The target was a DUF192 domain-containing protein from Candidatus Aenigmatarchaeota archaeon.

Target sequence: MKNTTVTVHGRTLRVRAVFNILSQMRGMMFRSWRDVGDGMLFVFPREARWGVEMPFCVPMDLVFVDRNGIVVDVQEATPWKLNPLTWKIYKPCAACAYVLELRPGLGKLFKRGSKARLNL

Starting minibinder sequence: MRRERERLLRRLRRLAAEARRLNGDAAEIFDELFDVFEKGNPDIREMVVRAAEIVVRRLREARRERR

Modelled complex:
């Protein structure tokens, strides 16, 4: 993992960037925000409609960003509960190359079409 | 009840073995999943197995893309 920043509309967030598939599948599973700061930045090997699943995670905001740094979708996500009907897959409405998993509320800094500067 | 726990545990062990074969670093994720399985109630155990299935599915997909 690599600590870095994301800037949008003049605001800077501290995030942990994860590049490999195992770190990405782990994500926020069995973690708390105390361990990761403002959030995690997922760097995918290609553009696709990557789904986010929430087993053993915490509540979060999801920001999906394309390869040009443009926000394509923003969603609020909740972890799985014991009822299997809550085991939702959160897919973006368009292809993305990056996903931000953020503390609840921070997704409000992002809107579709916003340019996010990812310091990779 | 004991039969179901044993069936789920066997499934979890098979998934862990496949995950390790696909990517040796998968052991850490599965150590945590086994711990939650051991301490969990029946509903938690089903969640663990489903999470393990997701991990293996994603590793299989990654392997096919690398060739």
């Amino acid at each position: 993992m690599k600590n870095t920043t994301v800037t949008v509309h003049g605001r800077t967030l501290r995030v942990r960037a994860v590049f490999n598939i195992l770190s990405q599948m782990r994500g926020m599973m069995f973690r708390s925000w105390r361990d990761v700061g403002d959030g995690m930045l997922f760097v995918f090997p290609r553009e696709a409609r990557w789904g986010v699943e929430m087993p053993f995670c915490v509540p979060m905001d999801l920001v999906f960003v394309d390869r040009n740094g443009i926000v394509v979708d923003v969603q609020e996500a909740t972890p799985w509960k014991l009822n299997p009907l809550t085991w939702k897959i959160y897919k973006p409405c368009a292809a993305c190359a990056y996903v931000l998993e953020l503390r609840p509320g921070l997704g409000k800094l992002f809107k579709r079409g916003s340019k996010a500067r990812l310091n990779l | 009840m004991r039969r179901e726990r044993e069936r789920l545990l066997r499934r979890l062990r098979r998934l862990a073995a496949e995950a390790r074969r696909l990517n040796g670093d998968a052991a850490e994720i599965f150590d945590e999943l086994f711990d939650v399985f051991e301490k969990g109630n029946p509903d938690i155990r089903e969640m663990v197995v489903r999470a393990a299935e997701i991990v293996v599915r994603r590793l299989r997909e990654a392997r096919r893309e690398r060739r």

All structures and effects on binding described here were computed, and none was measured.

The first trial made D43N/I44V/M47E in the binder's third helix. D43 had rested on target L82, I44 had grazed it, and M47 had lain among target F56, W80, L82 and W87. Predicted binding was reduced, and the starting design remained the incumbent. No reliable bound structure emerged. Placing a charged glutamate among aromatic and aliphatic groups was a plausible cost, though its effect could not be separated from those of the other mutations.

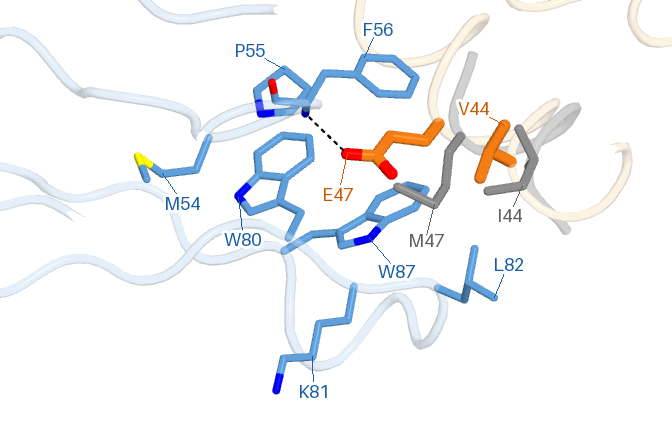
Binder mutations M47E and I44V near target F56, W80, L82 and W87, with old side chains in gray, new ones in orange and target residues in blue. Throughout, dashed lines are the polar contacts of just the one model drawn; the text follows the consensus of the predictions, so the two can differ.

The second trial, I54L, altered a third-helix residue that lay against target E53 and W80. Predicted binding was essentially unchanged, and the mutation was not kept. Leucine met the same partners, suggesting that either isomer could cover this surface.

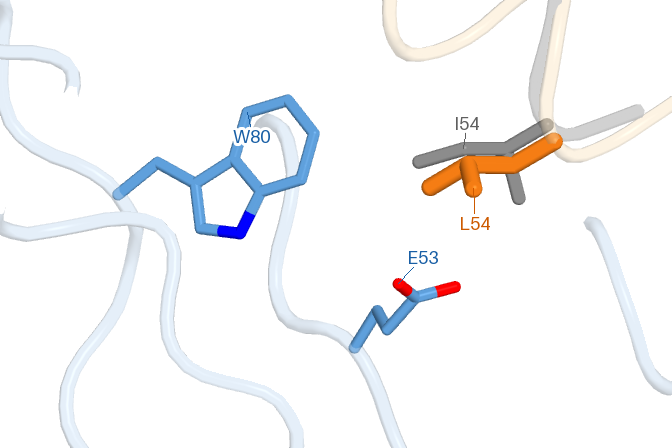
Binder mutation I54L beside target E53 and W80.

The third trial made I29L/L33F in the second helix. Binder I29 had brushed target L22, R26 and M29, while L33 had contacted target F30 and F56. The pair was predicted to strengthen binding and entered the incumbent. F33 lay against target M29 and F30, and L29 lightly touched R26 and F30. Elsewhere, binder A26 gained contact with target L22, and binder L59 with target I21. An aromatic ring may have suited the neighboring methionine and phenylalanine, but neither mutation was tested alone.

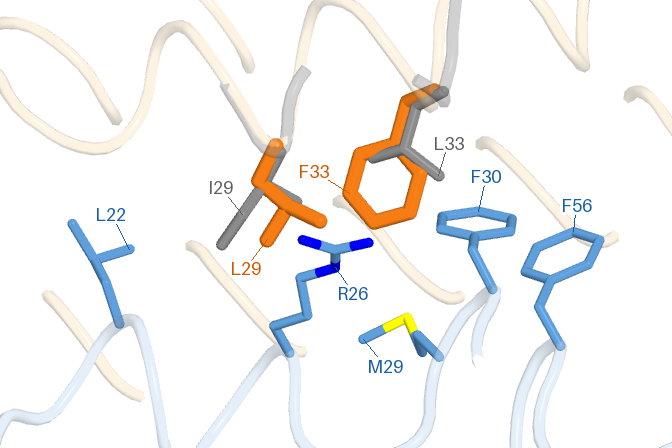
Binder mutations L33F and I29L with target L22, R26, M29, F30 and F56.

In the fourth trial, L59M replaced a third-helix leucine seated against target I21, L22 and M25. The mutation was computed to be favorable and was carried forward. Methionine itself only skimmed I21 and L22, but binder F33 now reached target F56 and binder A62 met target I21, while binder I44 eased away from target L82. The flexible, unbranched side chain perhaps let the surrounding residues settle better.

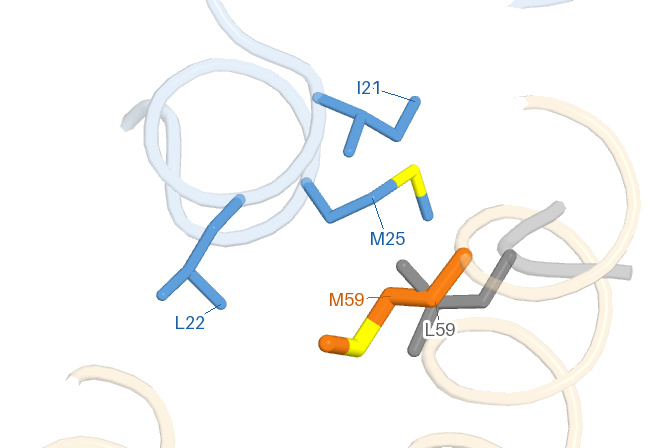
Binder mutation L59M near target I21, L22 and M25.

The fifth trial was E6R/M47I. E6, in the first helix, had no persistent partner on the target, whereas M47 touched target F56, W80, K81, L82 and W87 in the incumbent. A large predicted loss followed, and the pair was discarded. R6 stayed out of the interface, and I47 kept the methionine's partners except K81. The shorter reach of isoleucine was a possible cause.

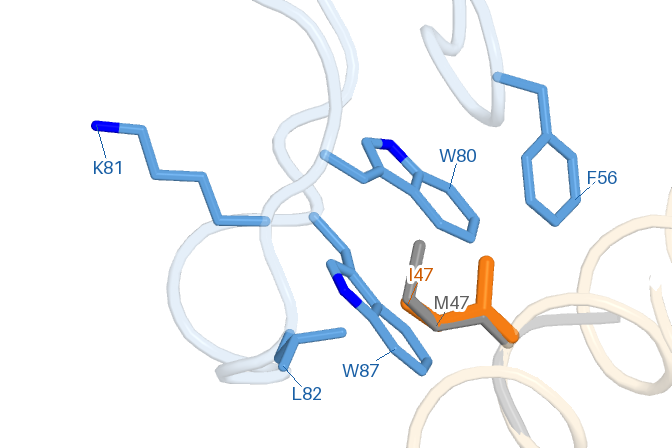
Binder mutation M47I among target F56, W80, K81, L82 and W87.

The sixth trial combined E32K/M47I/M59L. Binder E32 had formed a salt bridge with target R26 and leaned on F30, M47 had occupied its largely hydrophobic pocket, and M59 had grazed target I21 and L22. Predicted binding was sharply reduced, so the incumbent stood. The complex could not be modelled with confidence, leaving the role of each mutation unclear.

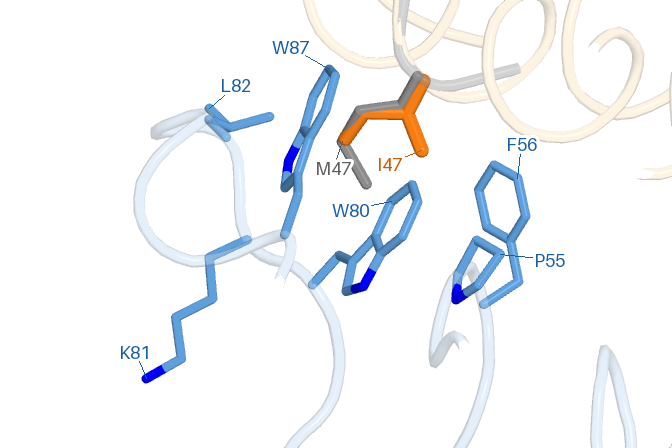
Binder mutation M47I with target P55, F56, W80, K81, L82 and W87.

The seventh trial made M47I alone, at the residue that spanned target F56, W80, K81, L82 and W87. This single mutation was predicted to weaken binding greatly and was rejected. Isoleucine no longer reached W80 or K81. Binder L29 also lost target F30, and binder F33 lost target F56, although binder N23 gained target L22. Isoleucine is hydrophobic but branches close to the backbone, and it probably could not follow methionine's path into the pocket.

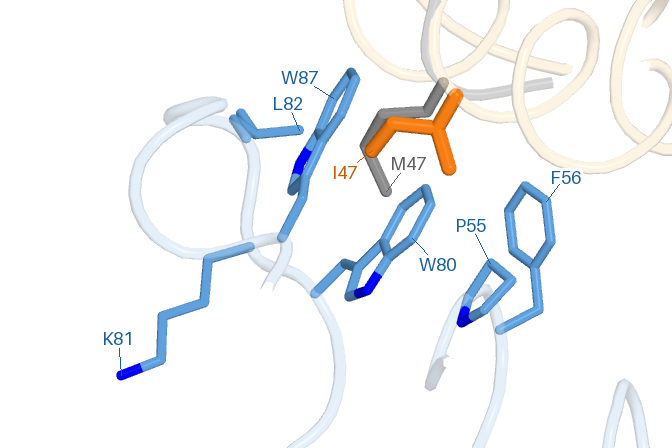
Binder mutation M47I facing target F56, W80, K81, L82 and W87.

In the eighth trial, L29I/M47L changed the binder leucine that by then rested on target F30, along with the pocket methionine. The pair was computed to be strongly unfavorable and was dropped. No dependable model showed the new contacts. Leucine may have been another poor substitute for methionine, but the reversal at position 29 could have contributed.

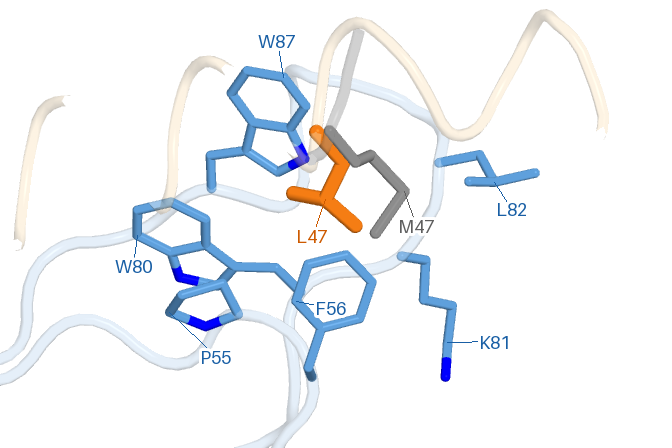
Binder mutation M47L among target P55, F56, W80, K81, L82 and W87.

The ninth trial, N41P/M47I, involved a loop asparagine with no lasting target contact and the same pocket methionine. Predicted binding was reduced, and the incumbent was retained. P41 found no partner, I47 again lacked target W80 and K81, and binder I44 gained target F56. The loss was milder than with M47I alone, possibly because proline shifted the loop leading into the third helix.

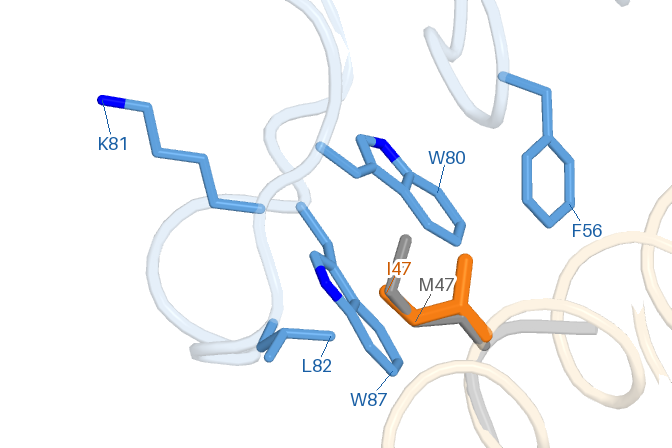
Binder mutation M47I beside target F56, W80, K81, L82 and W87.

The tenth trial made M47I/E65A, replacing the pocket methionine and a glutamate that formed a salt bridge with target R46. The pair was predicted to diminish binding severely and was set aside. The binder could not be placed reliably, but removing the charge pair may have compounded the cost of isoleucine.

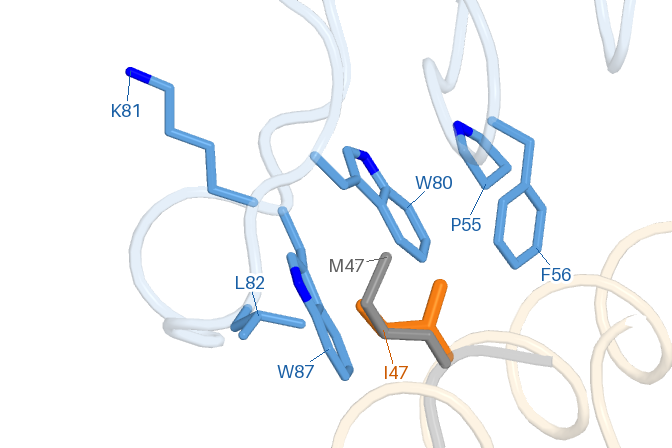
Binder mutation M47I near target P55, F56, W80, K81, L82 and W87.

The eleventh trial was E32D/V48A/A62F. Binder E32 had engaged target R26 and F30, V48 had touched target F56, and A62 had touched target I21. The result was a predicted loss, and none was kept. All these contacts survived, including the salt bridge, and F62 added target P45, but binder M47 lost target K81. The altered side-chain sizes may have shifted how the binder sat.

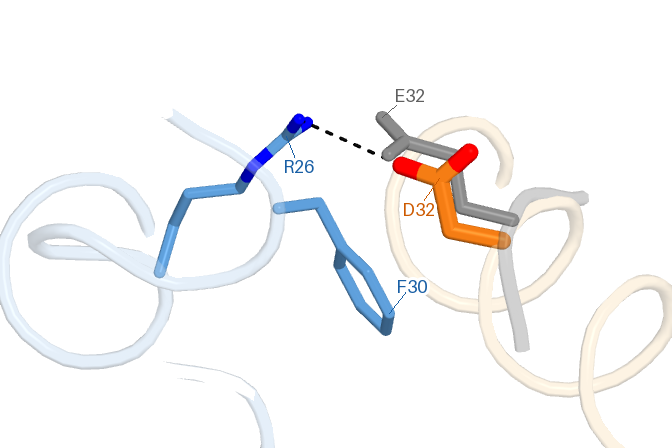
Binder mutation E32D beside target R26 and F30.

In the twelfth trial, L29V/F33I replaced the leucine on target F30 and the phenylalanine on target M29, F30 and F56. Predicted binding fell steeply, leaving the incumbent in place. No trustworthy arrangement of the complex was obtained. Both replacements were smaller and branched near the backbone, which could have left the patch underfilled or made the helix less stable.

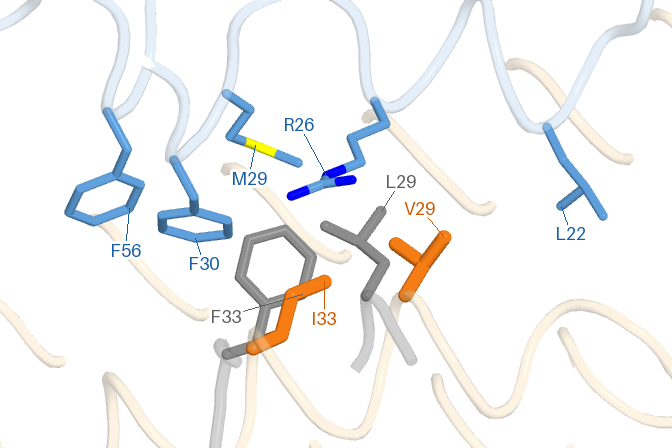
Binder mutations L29V and F33I with target L22, R26, M29, F30 and F56.

The thirteenth trial made D25L/A26I/A62L. Binder D25 had brushed target L22, A26 had sat against it, and A62 had sat against target I21. The set was computed to be highly unfavorable and was discarded. The bound structure was too uncertain to interpret, though bulky groups may have crowded places where alanine allowed a close approach.

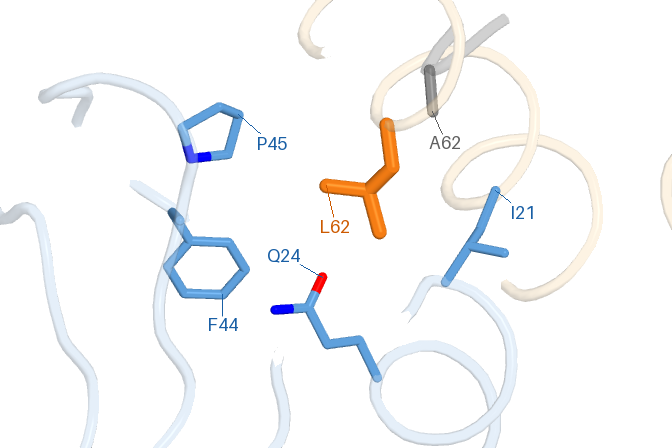
Binder mutation A62L near target I21, Q24, F44 and P45.

The fourteenth trial repeated I54L on the current incumbent, where isoleucine still lay against target E53 and W80. Predicted binding stayed about level, and isoleucine was retained. Leucine again preserved both contacts, consistent with some tolerance for shape here.

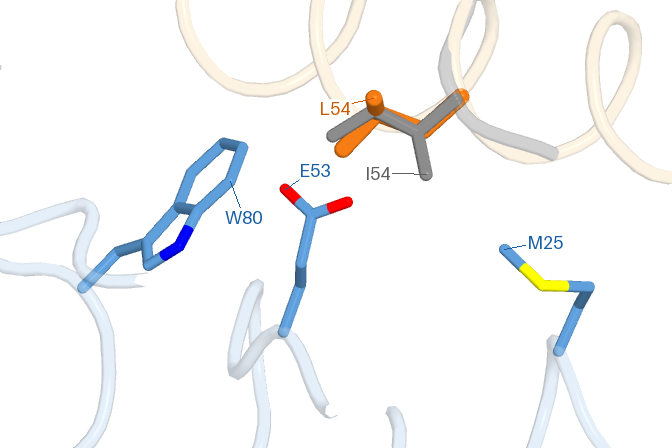
Binder mutation I54L with target M25, E53 and W80.

The fifteenth trial, F33M/I54N, altered the ring on target M29, F30 and F56 and the isoleucine on target E53 and W80. It produced a large predicted loss and was rejected. M33 kept only target M29, while N54 formed a hydrogen bond with E53 but left W80. Binder L29 lost target F30 and binder A51 lost target F56, although binder I44 gained F56 and M47 gained target P55. The hydrogen bond apparently did not make up for poorer coverage of the aromatic residues.

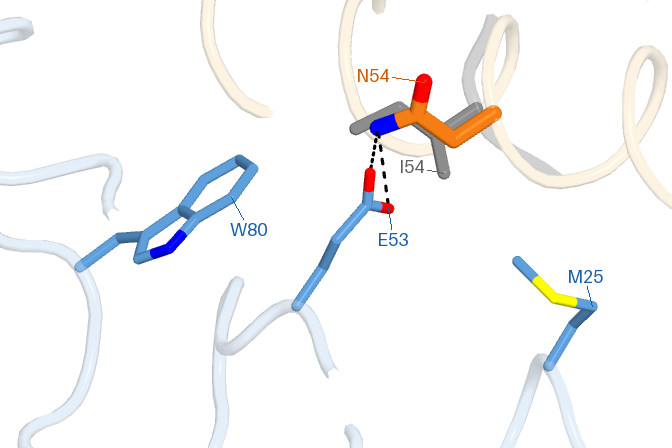
Binder mutation I54N with target M25, E53 and W80.

The sixteenth trial made N23D/E32K. N23, in a binder loop, had grazed target L22, and E32 had paired with target R26 while touching F30. Predicted binding was improved, and both mutations joined the incumbent. D23 settled against L22, and K32 lay along R26 and F30, bringing like charges close together. The contacts did not readily explain the gain, although added packing may have offset the repulsion.

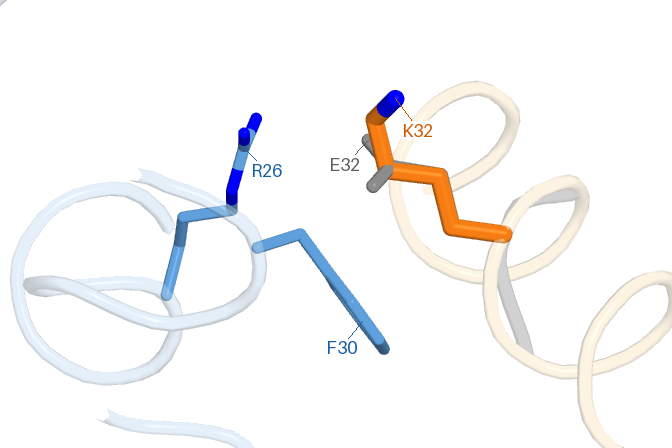
Binder mutation E32K beside target R26 and F30.

The seventeenth trial was F34A/I44V/E46R. Binder F34 had made no sustained target contact, while I44 and E46 had only skimmed target L82 and W87, respectively. The combination was predicted to boost binding and became the incumbent. The new residues remained just as peripheral, and binder K32 stopped packing against target R26. These contacts offered no clear explanation, and an effect on the binder's own fold or charge was possible.

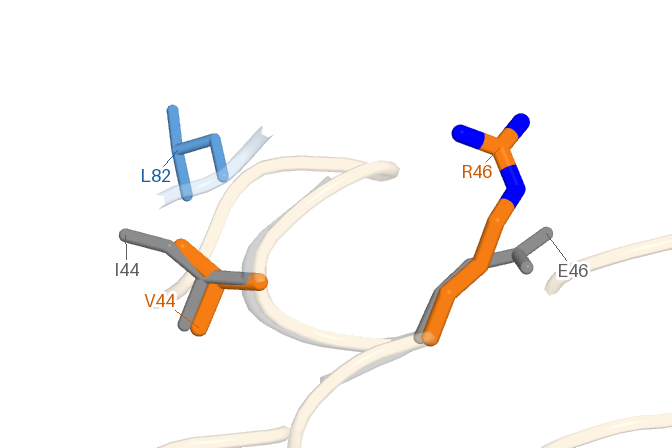
Binder mutations I44V and E46R near target L82.

In the eighteenth trial, V48A/I54L/M59L changed the valine on target F56, the isoleucine on target E53 and W80, and the methionine now resting on target L22. Predicted binding was effectively unchanged, so the incumbent stayed. A48 and L54 kept their partners, and L59 lightly touched I21 and L22. Target R26 gained a salt bridge with binder E28 and packing with K32. Small gains and losses may have cancelled.

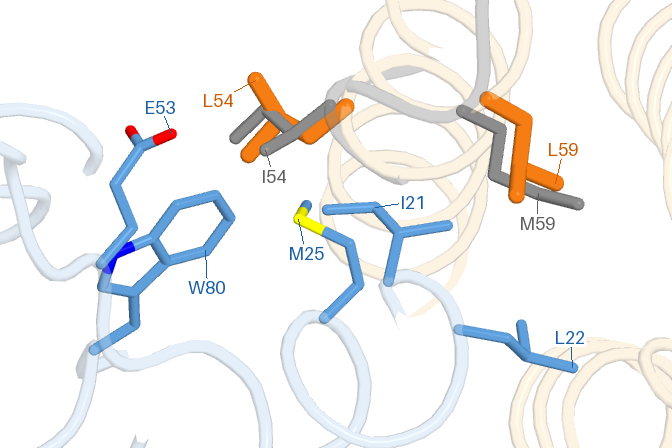
Binder mutations I54L and M59L with target I21, L22, M25, E53 and W80.

The nineteenth trial applied M47I alone to this incumbent, whose methionine still touched target F56, W80, K81, L82 and W87. Predicted binding was greatly reduced, and methionine was kept. Isoleucine once more lost W80 and K81, and binder D23 withdrew from target L22. The recurrence in another background supported the inference that this pocket depended on side-chain reach and shape.

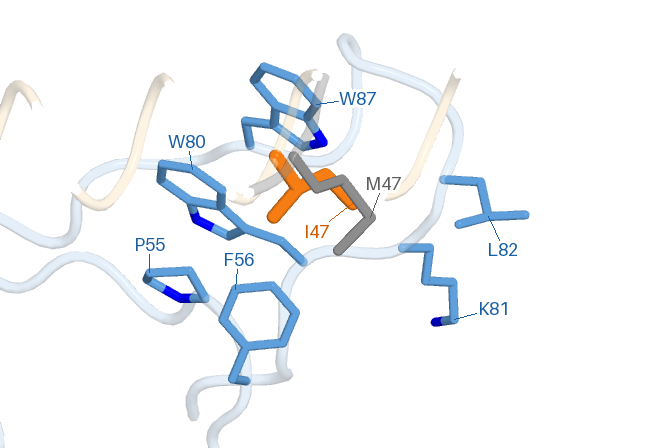
Binder mutation M47I among target P55, F56, W80, K81, L82 and W87.

The best design overall came from the seventeenth trial and carried N23D/I29L/E32K/L33F/F34A/I44V/E46R/L59M. Its predicted binding was greatly improved over the start, and its interface was modelled with confidence.

Final sequence: MRRERERLLRRLRRLAAEARRLDGDAAELFDKFADVFEKGNPDVRRMVVRAAEIVVRRMREARRERR

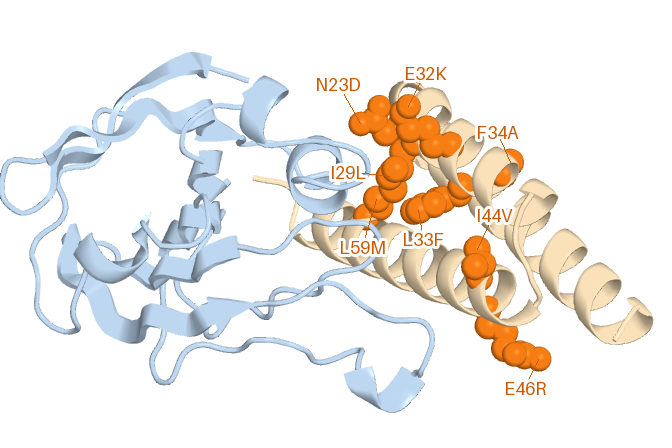
The whole final complex, with the target in pale blue, the binder in pale orange and side chains that differ from the start as orange spheres.

The predictions favored a binder that closely fitted this target's hydrophobic surface. The clearest preference was for a long, unbranched methionine at binder position 47, reaching among target F56, W80, K81, L82 and W87. Binder L29 and F33 were favored together, covering target M29, F30 and F56 alongside binder V36. Position 54 accepted isoleucine or leucine against target W80. Near target I21 and L22, the favored design had flexible methionine at position 59 and small alanines at 26 and 62. It also retained salt bridges from binder R57 to target E53 and from binder E65 to target R46, whereas the one at position 32 was dispensable in the company of N23D.

The predictions argued most directly against isoleucine at position 47. On evidence from combined mutations only, they also disfavored leucine or glutamate there, smaller side chains at 29 and 33, polar asparagine at 54, and added bulk at 26 and 62.